The starting design was a 117-residue nanobody set against a DUF1905 domain-containing protein from a Chloroflexota bacterium.

Target: MAIAGRFRGKVRYFRPEQQGGLAVVDIPADVTQELGGLKQMRVRGKLGAAEFISNTMPAGGGVLALSVSRKLLSDAGLAVGDEAEVEIERI

Starting nanobody: QVQLAESGGGLVQPGGSLRLSCSASGGDIEDYELGWYRQAPGKQRELVASIIDFGGDYTNYADSVKGRFTISRDNVEKRVYLEMNNLKPEDTAVYYCNAFDGRTDYWGQGTQVTVSS

Folding the sequences together gives this model.
Amino acid sequence: MAIAGRFRGKVRYFRPEQQGGLAVVDIPADVTQELGGLKQMRVRGKLGAAEFISNTMPAGGGVLALSVSRKLLSDAGLAVGDEAEVEIERI
Amino acid sequence: QVQLAESGGGLVQPGGSLRLSCSASGGDIEDYELGWYRQAPGKQRELVASIIDFGGDYTNYADSVKGRFTISRDNVEKRVYLEMNNLKPEDTAVYYCNAFDGRTDYWGQGTQVTVSS
Repeated sequence: MAIAGRFRGKVRYFRPEQQGGLAVVDIPADVTQELGGLKQMRVRGKLGAAEFISNTMPAGGGVLALSVSRKLLSDAGLAVGDEAEVEIERI
Repeated sequence: QVQLAESGGGLVQPGGSLRLSCSASGGDIEDYELGWYRQAPGKQRELVASIIDFGGDYTNYADSVKGRFTISRDNVEKRVYLEMNNLKPEDTAVYYCNAFDGRTDYWGQGTQVTVSS
């Protein structure tokens, strides 16, 4: 398996006070390190059962954030506030 | 930590244009959500426009400025811009450059824009 990490994460708005804005899932510090550290990267994986290709960027606190589009959330049957299993690897 | 400095403010007639610039130091701007906020006398600071690169540019604009203002950035020069067209007296405010790393907001000192009617 070429997956750099597997974790549970909560879908949240990137900026908490801007509801309806960009949604993300924080990537735990250990998975962040396995991916290559605090930098923007192209990644692929699964959010729940839905496959994705997306990007990361630093999100403060020593972690990356994974961008999760509204289409990806819809495909996964998830909404902001939900937790989901994430599989992720750097492309 | 990133430090921000705004420029390009001034006095302009209604219907006029200004271009604000924000220089960043102490970090790469592609690692932040970047934005322009404004605060008029007696009002709370409000979002004007924001931009973030998550594999393509995602922008957000306050309804009051859509179609008139454009946010952009130059990652090489480490600058954020706000092009303001068709300015109105209600656009009068101190404009602040903002960078957000996912946890912490960083602010410039602000630049005054005055649209006199």

Residues are numbered sequentially along each chain, without an antibody numbering scheme. All structures and effects described here come from computer prediction, and none was measured.

The nanobody sat on a patch of strands and loops. Its Glu33, Asn98, Phe100 and Asp105 gathered around the target's Phe14 and Arg15, while its CDR3 backbone met the target's Gly60. In CDR2, Phe54 lay against a broad surface including the target's Leu22, Val24 and Met57.

## Design 1: E30V

The binder's Glu30, in CDR1, only grazed the target's Gln40 and Met57. Modeled with E30V, binding appeared essentially unaffected, and the starting design stayed. Valine just brushed Met57, so this side chain probably contributed little.

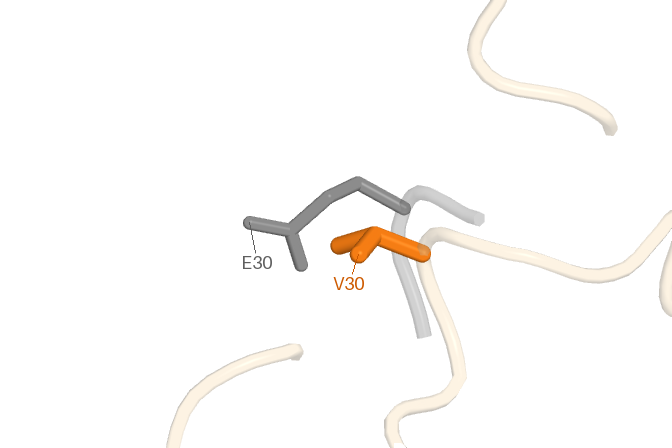
E30V, with the old side chain gray and the new one orange; target residues, blue in these close-ups, are too distant to be drawn here. In every panel, a dashed line is a polar contact in that particular model; the text goes by what most predictions agree on, which may be fewer bonds.

## Design 2: D53E and N98L

The binder's Asp53 made a backbone hydrogen bond to the target's Gln40, and Asn98 in CDR3 hydrogen-bonded to the target's Arg15. The variant was predicted to be a weaker binder. Both bonds disappeared, leaving only glancing contacts. Leucine's side chain cannot accept a hydrogen bond from arginine, though either substitution could have caused the decline.

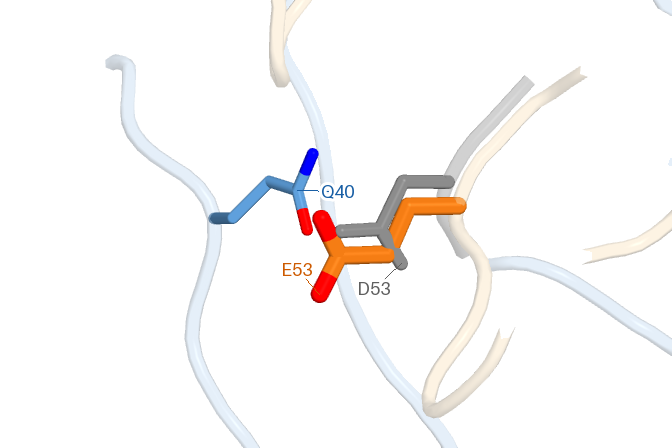
D53E beside the target's Gln40.

## Design 3: D31I and G102D

Asp31 in CDR1 rested against the target's Pro58, while Gly102 in CDR3 skimmed its Arg12, Phe14 and Ala59. Predicted binding was far weaker than in the starting design. No reliable pose emerged, and the two effects could not be separated.

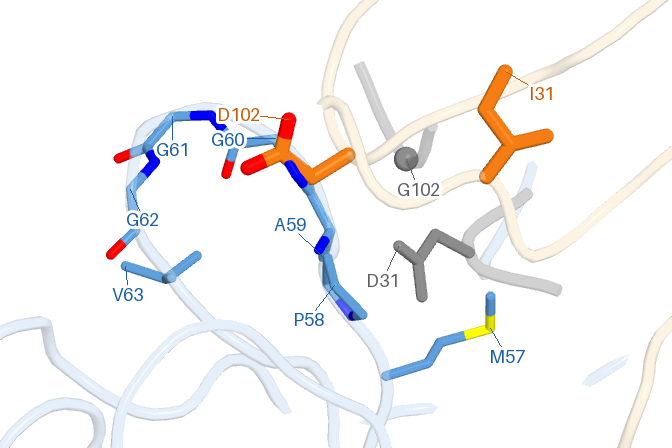
G102D and D31I laid onto the earlier pose, near target residues Met57 to Val63.

## Design 4: F100Y

Phe100 in CDR3 lay against the target's Phe14 and Arg15. With F100Y, predicted binding was enhanced, and this became the best design so far. Tyrosine kept both contacts. An aromatic ring suits a neighboring phenylalanine and arginine, and the hydroxyl may suit this partly polar spot, but no new hydrogen bond explained the gain.

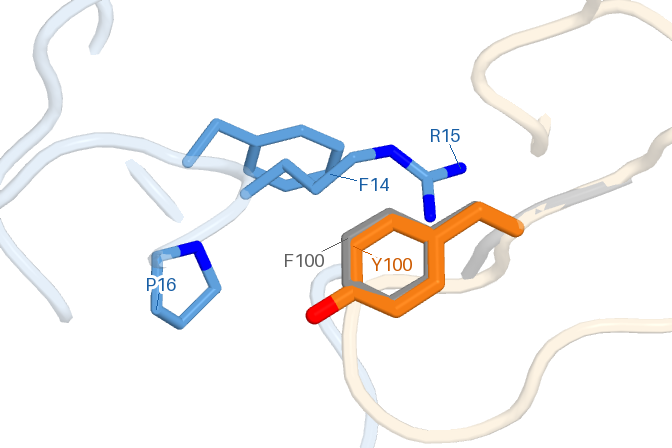
F100Y with the target's Phe14, Arg15 and Pro16.

## Design 5: R103D

With Tyr100 carried forward, this substitution reversed the charge of the binder's Arg103, which leaned on the target's Gly60. Computed binding fell sharply, and the model found no convincing pose. Aspartate may have been too short for that contact, or unwelcome in a loop already holding Asp101 and Asp105.

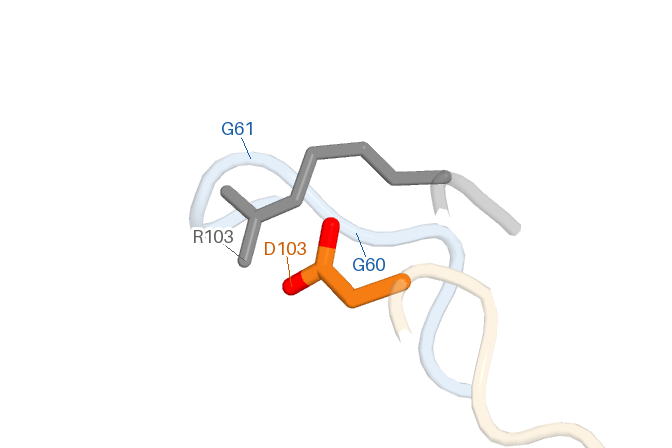
R103D near the target's Gly60 and Gly61.

## Design 6: E33L and D53S

The binder's Glu33 touched the target's Phe14 and formed a salt bridge with its Arg15; Asp53 had its backbone bond to the target's Gln40. Together, the substitutions appeared to impair binding in the model.

Ser53 kept the backbone bond, and Leu33 touched both Phe14 and Arg15 but could not pair charges. The missing salt bridge is a plausible cause, although the binder's Ile52 and Phe54 also lost some packing.

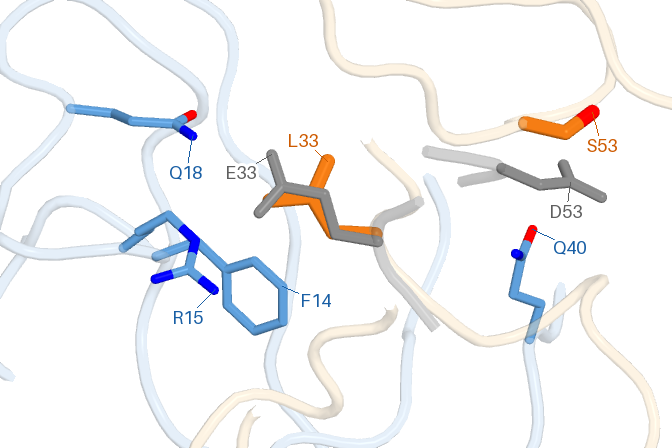
E33L and D53S with the target's Phe14, Arg15, Gln18 and Gln40.

## Design 7: Y58L

Tyr58 in CDR2 made only light contact with the target's Leu22 and Ser67. The Y58L variant was predicted to bind less well. Leucine still grazed Leu22 but no longer reached Ser67, suggesting that tyrosine's length or hydroxyl mattered even at the edge of the interface.

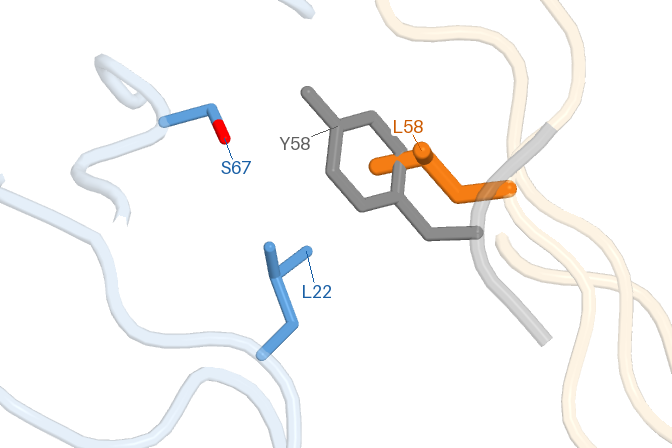
Y58L beside the target's Leu22 and Ser67.

## Design 8: F54I and G55L

The binder's Phe54 contacted the target's Leu22, Val24, Asn55, Thr56, Met57, Ala65 and Ser67. Its neighbor Gly55 brushed the target's Gln40 and Asn55. Modeled binding was weaker than in the best design so far.

Ile54 packed only against Asn55, and Leu55 against the target's Ser54. The binder's Asp31 and Tyr58 gained hydrogen bonds to the target backbone, but Glu33 lost its packing on Phe14. The gains probably could not make up for the ring's broad footprint.

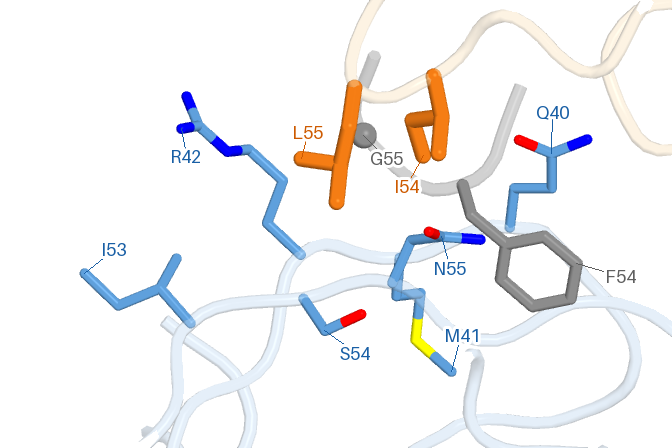
F54I and G55L, with the old binder laid onto the new pose, near the target's Gln40 to Arg42 and Ile53 to Asn55.

## Design 9: D53S and D101N

The binder's Asp53 and Asp101 made backbone hydrogen bonds with the target's Gln40 and Gly60, respectively. Predicted binding was greatly diminished, with no dependable pose. Ser53 had allowed a pose in design 6, which casts suspicion on the lost charge at position 101 without isolating it.

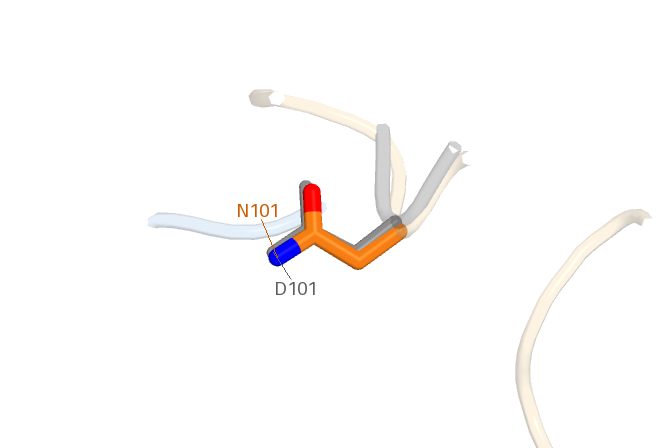
D101N, with no target residue close enough to be drawn.

## Design 10: D31G and D101E

In the best design so far, the binder's Asp31 lightly touched the target's Gln40, Met57 and Pro58, and Asp101 bonded backbone to backbone with Gly60. This pair brought a decrease in predicted binding.

Gly31 kept the light contacts, and Glu101 added hydrogen bonds to the backbone of the target's Ala59 and Gly60. However, the binder's Glu30 lost a backbone bond to Gln40, and Phe54 lost Val24 and Thr56. Local gains may have been paid for elsewhere.

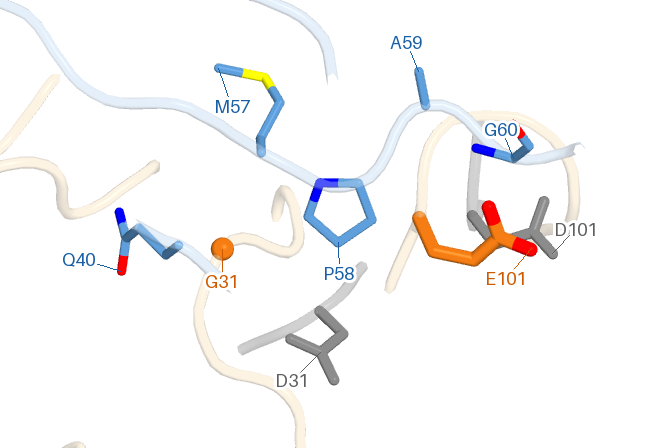
D101E and D31G with the target's Gln40 and Met57 to Gly60.

## Design 11: G55A and Y100F

The binder's Gly55 sat loosely by the target's Gln40 and Asn55, while Tyr100 lay against Phe14 and Arg15. The substitutions appeared to impair modeled binding severely, leaving no credible pose. Since Y100F merely restored the starting residue, alanine probably added to the damage. Size alone would not explain it, because the larger Leu55 had allowed a pose in design 8.

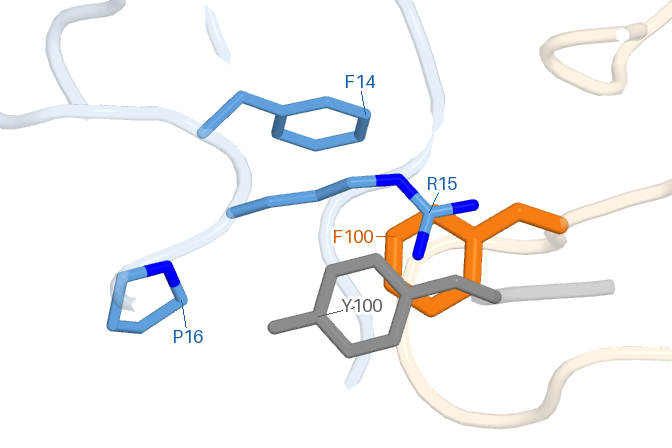
Y100F with the target's Phe14, Arg15 and Pro16.

## Design 12: D31Q

Here the binder's Asp31, lightly touching the target's Gln40, Met57 and Pro58, was changed alone. The variant was predicted to be a much weaker binder and could not be placed reliably. Such faint contacts do not explain the loss, though aspartate's charge or short length may have helped position CDR1.

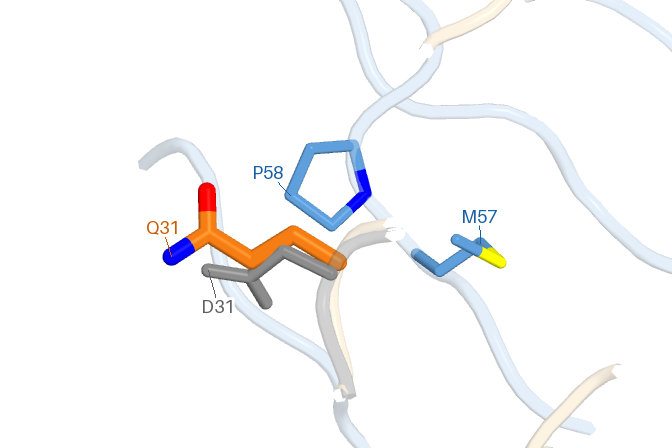
D31Q laid onto the earlier pose, beside the target's Met57 and Pro58.

## Design 13: I52P and G55D

Ile52 in CDR2 packed against the target's Phe14, Leu22 and Met57, and the binder's Gly55 skimmed Gln40 and Asn55. Predicted binding was far stronger than in the best design so far, and both substitutions were carried forward with Tyr100.

The pose shifted. Asp55 formed a salt bridge with the target's Arg42, while Pro52 kept Leu22 and made a backbone hydrogen bond to Gln40. The binder's Asp53 lost its bond to Gln40, but Asp31 and Phe54 each gained one. Phe54 left Leu22 and Val24 for Gln40 and Met41, and Asp31 now packed against the target's Lys39.

Proline restricts the backbone and may have shaped the loop while aspartate supplied a charge partner. Neither was tested alone.

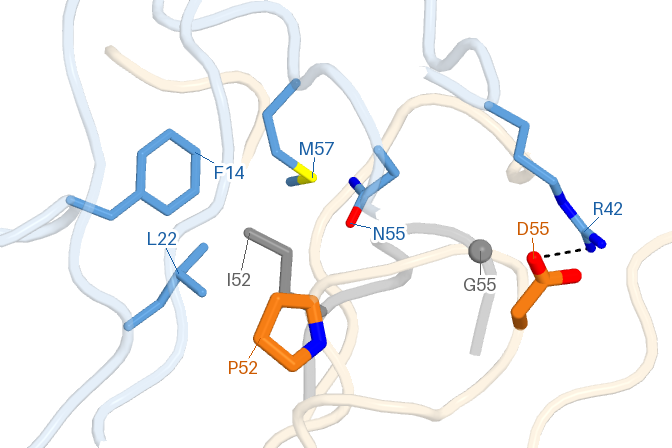
I52P and G55D with the target's Phe14, Leu22, Arg42, Asn55 and Met57.

## Design 14: G102T

The binder's Gly102 now passed close to the target's Phe14, Pro58, Ala59 and Gly60. With G102T, predicted binding was heavily diminished and no trustworthy pose remained. As the aspartate in design 3 also hinted, this position may lack room for a side chain or need glycine's backbone freedom.

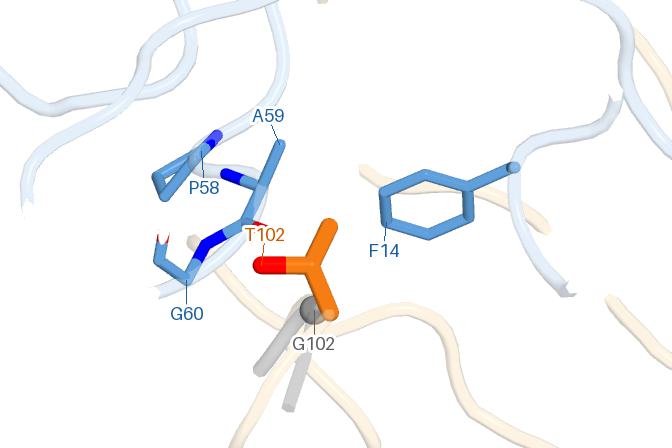
G102T laid onto the earlier pose, with the target's Phe14 and Pro58 to Gly60.

## Design 15: Y32K

Tyr32 in CDR1 made only passing contact with the target's Gln40. Y32K gave a large decrease in computed binding, with no settled pose. The contacts offer little explanation. The ring may have supported the loop, or lysine may have been unwelcome near a target surface bearing Lys39 and Arg42.

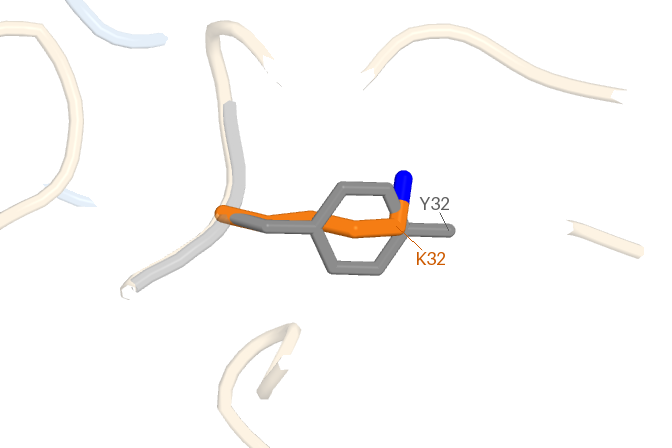
Y32K laid onto the earlier pose, with no target residue close enough to be drawn.

## Design 16: F54T and Y58D

The binder's Phe54 lay against the target's Gln40 and Met41. In the shifted pose, Tyr58 covered the target's Leu22 and Ser67 to Ser69, hydrogen-bonding to Ser54 and the backbone of Ser67. Replacing both appeared to weaken modeled binding drastically, and no clear pose was found. Small polar residues probably could not fill the space of two rings, though the share of each is unknown.

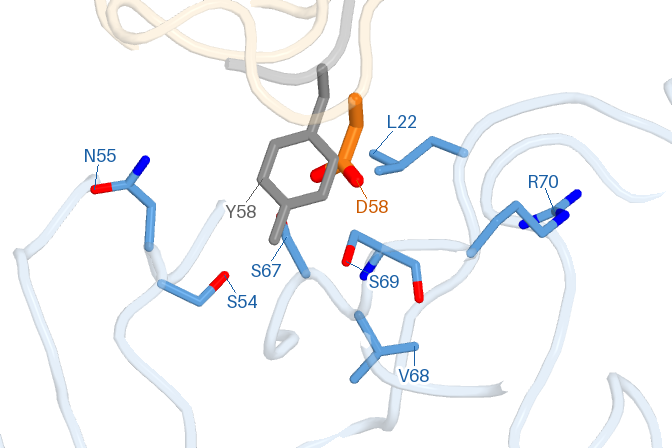
Y58D among the target's Leu22, Ser54, Asn55 and Ser67 to Arg70.

## Design 17: D55S and Y58L

The binder's Asp55 held the salt bridge to the target's Arg42, and Tyr58 packed and hydrogen-bonded around Ser67. This variant was predicted to be a far weaker binder and lacked a reliable pose. Serine has no charge and leucine no hydroxyl, so either loss, or both, could have been responsible.

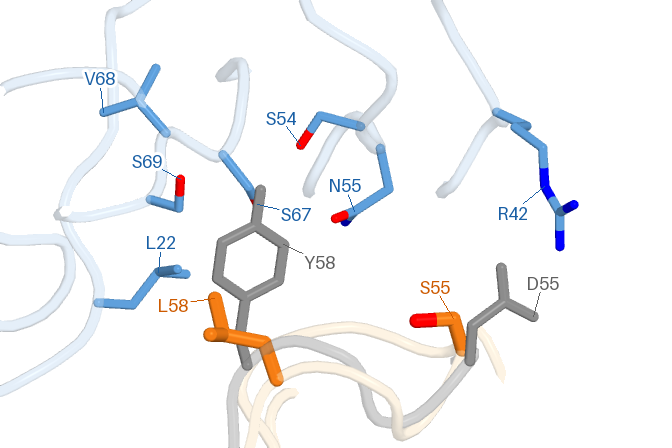
Y58L and D55S laid onto the earlier pose, with the target's Leu22, Arg42, Ser54, Asn55 and Ser67 to Ser69.

## What the predictions favor

The best overall was design 13, carrying I52P, G55D and F100Y. It had a confidently modeled interface and was predicted to bind far better than the starting design.

Final nanobody: QVQLAESGGGLVQPGGSLRLSCSASGGDIEDYELGWYRQAPGKQRELVASIPDFDGDYTNYADSVKGRFTISRDNVEKRVYLEMNNLKPEDTAVYYCNAYDGRTDYWGQGTQVTVSS

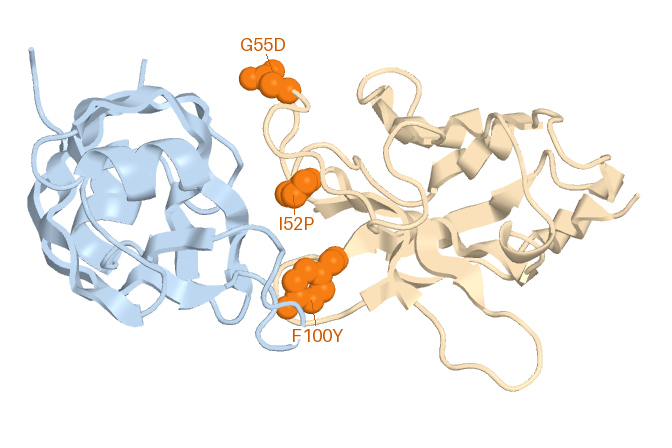
The final complex, with the target pale blue, the binder pale orange and the side chains that differ from the start as orange spheres.

The predictions favor a binder that meets this target's arginines with acids: Glu33 and Asp105 for Arg15, supported by a hydrogen bond from Asn98, and Asp55 for Arg42. They also favor aromatic rings, with Tyr100 on the target's Phe14 and Arg15, Phe54 on Gln40 and Met41, and Tyr58 reaching Leu22, Ser54 and Ser67.

Backbone fit appears to matter too. The binder's Glu30, Asp31, Pro52 and Phe54 all bonded with the target's Gln40, and Asp101 with Gly60, through bonds involving main-chain atoms. Proline at 52 is best kept together with aspartate at 55.

The predictions argue against giving up the rings or charge pairs, adding a side chain at the binder's position 102, or reversing the charge at 103. They also warn against treating light contact as freedom to substitute: Glu30 tolerated valine in the starting pose, but replacing Asp31 with glutamine or Tyr32 with lysine cost the whole modeled pose.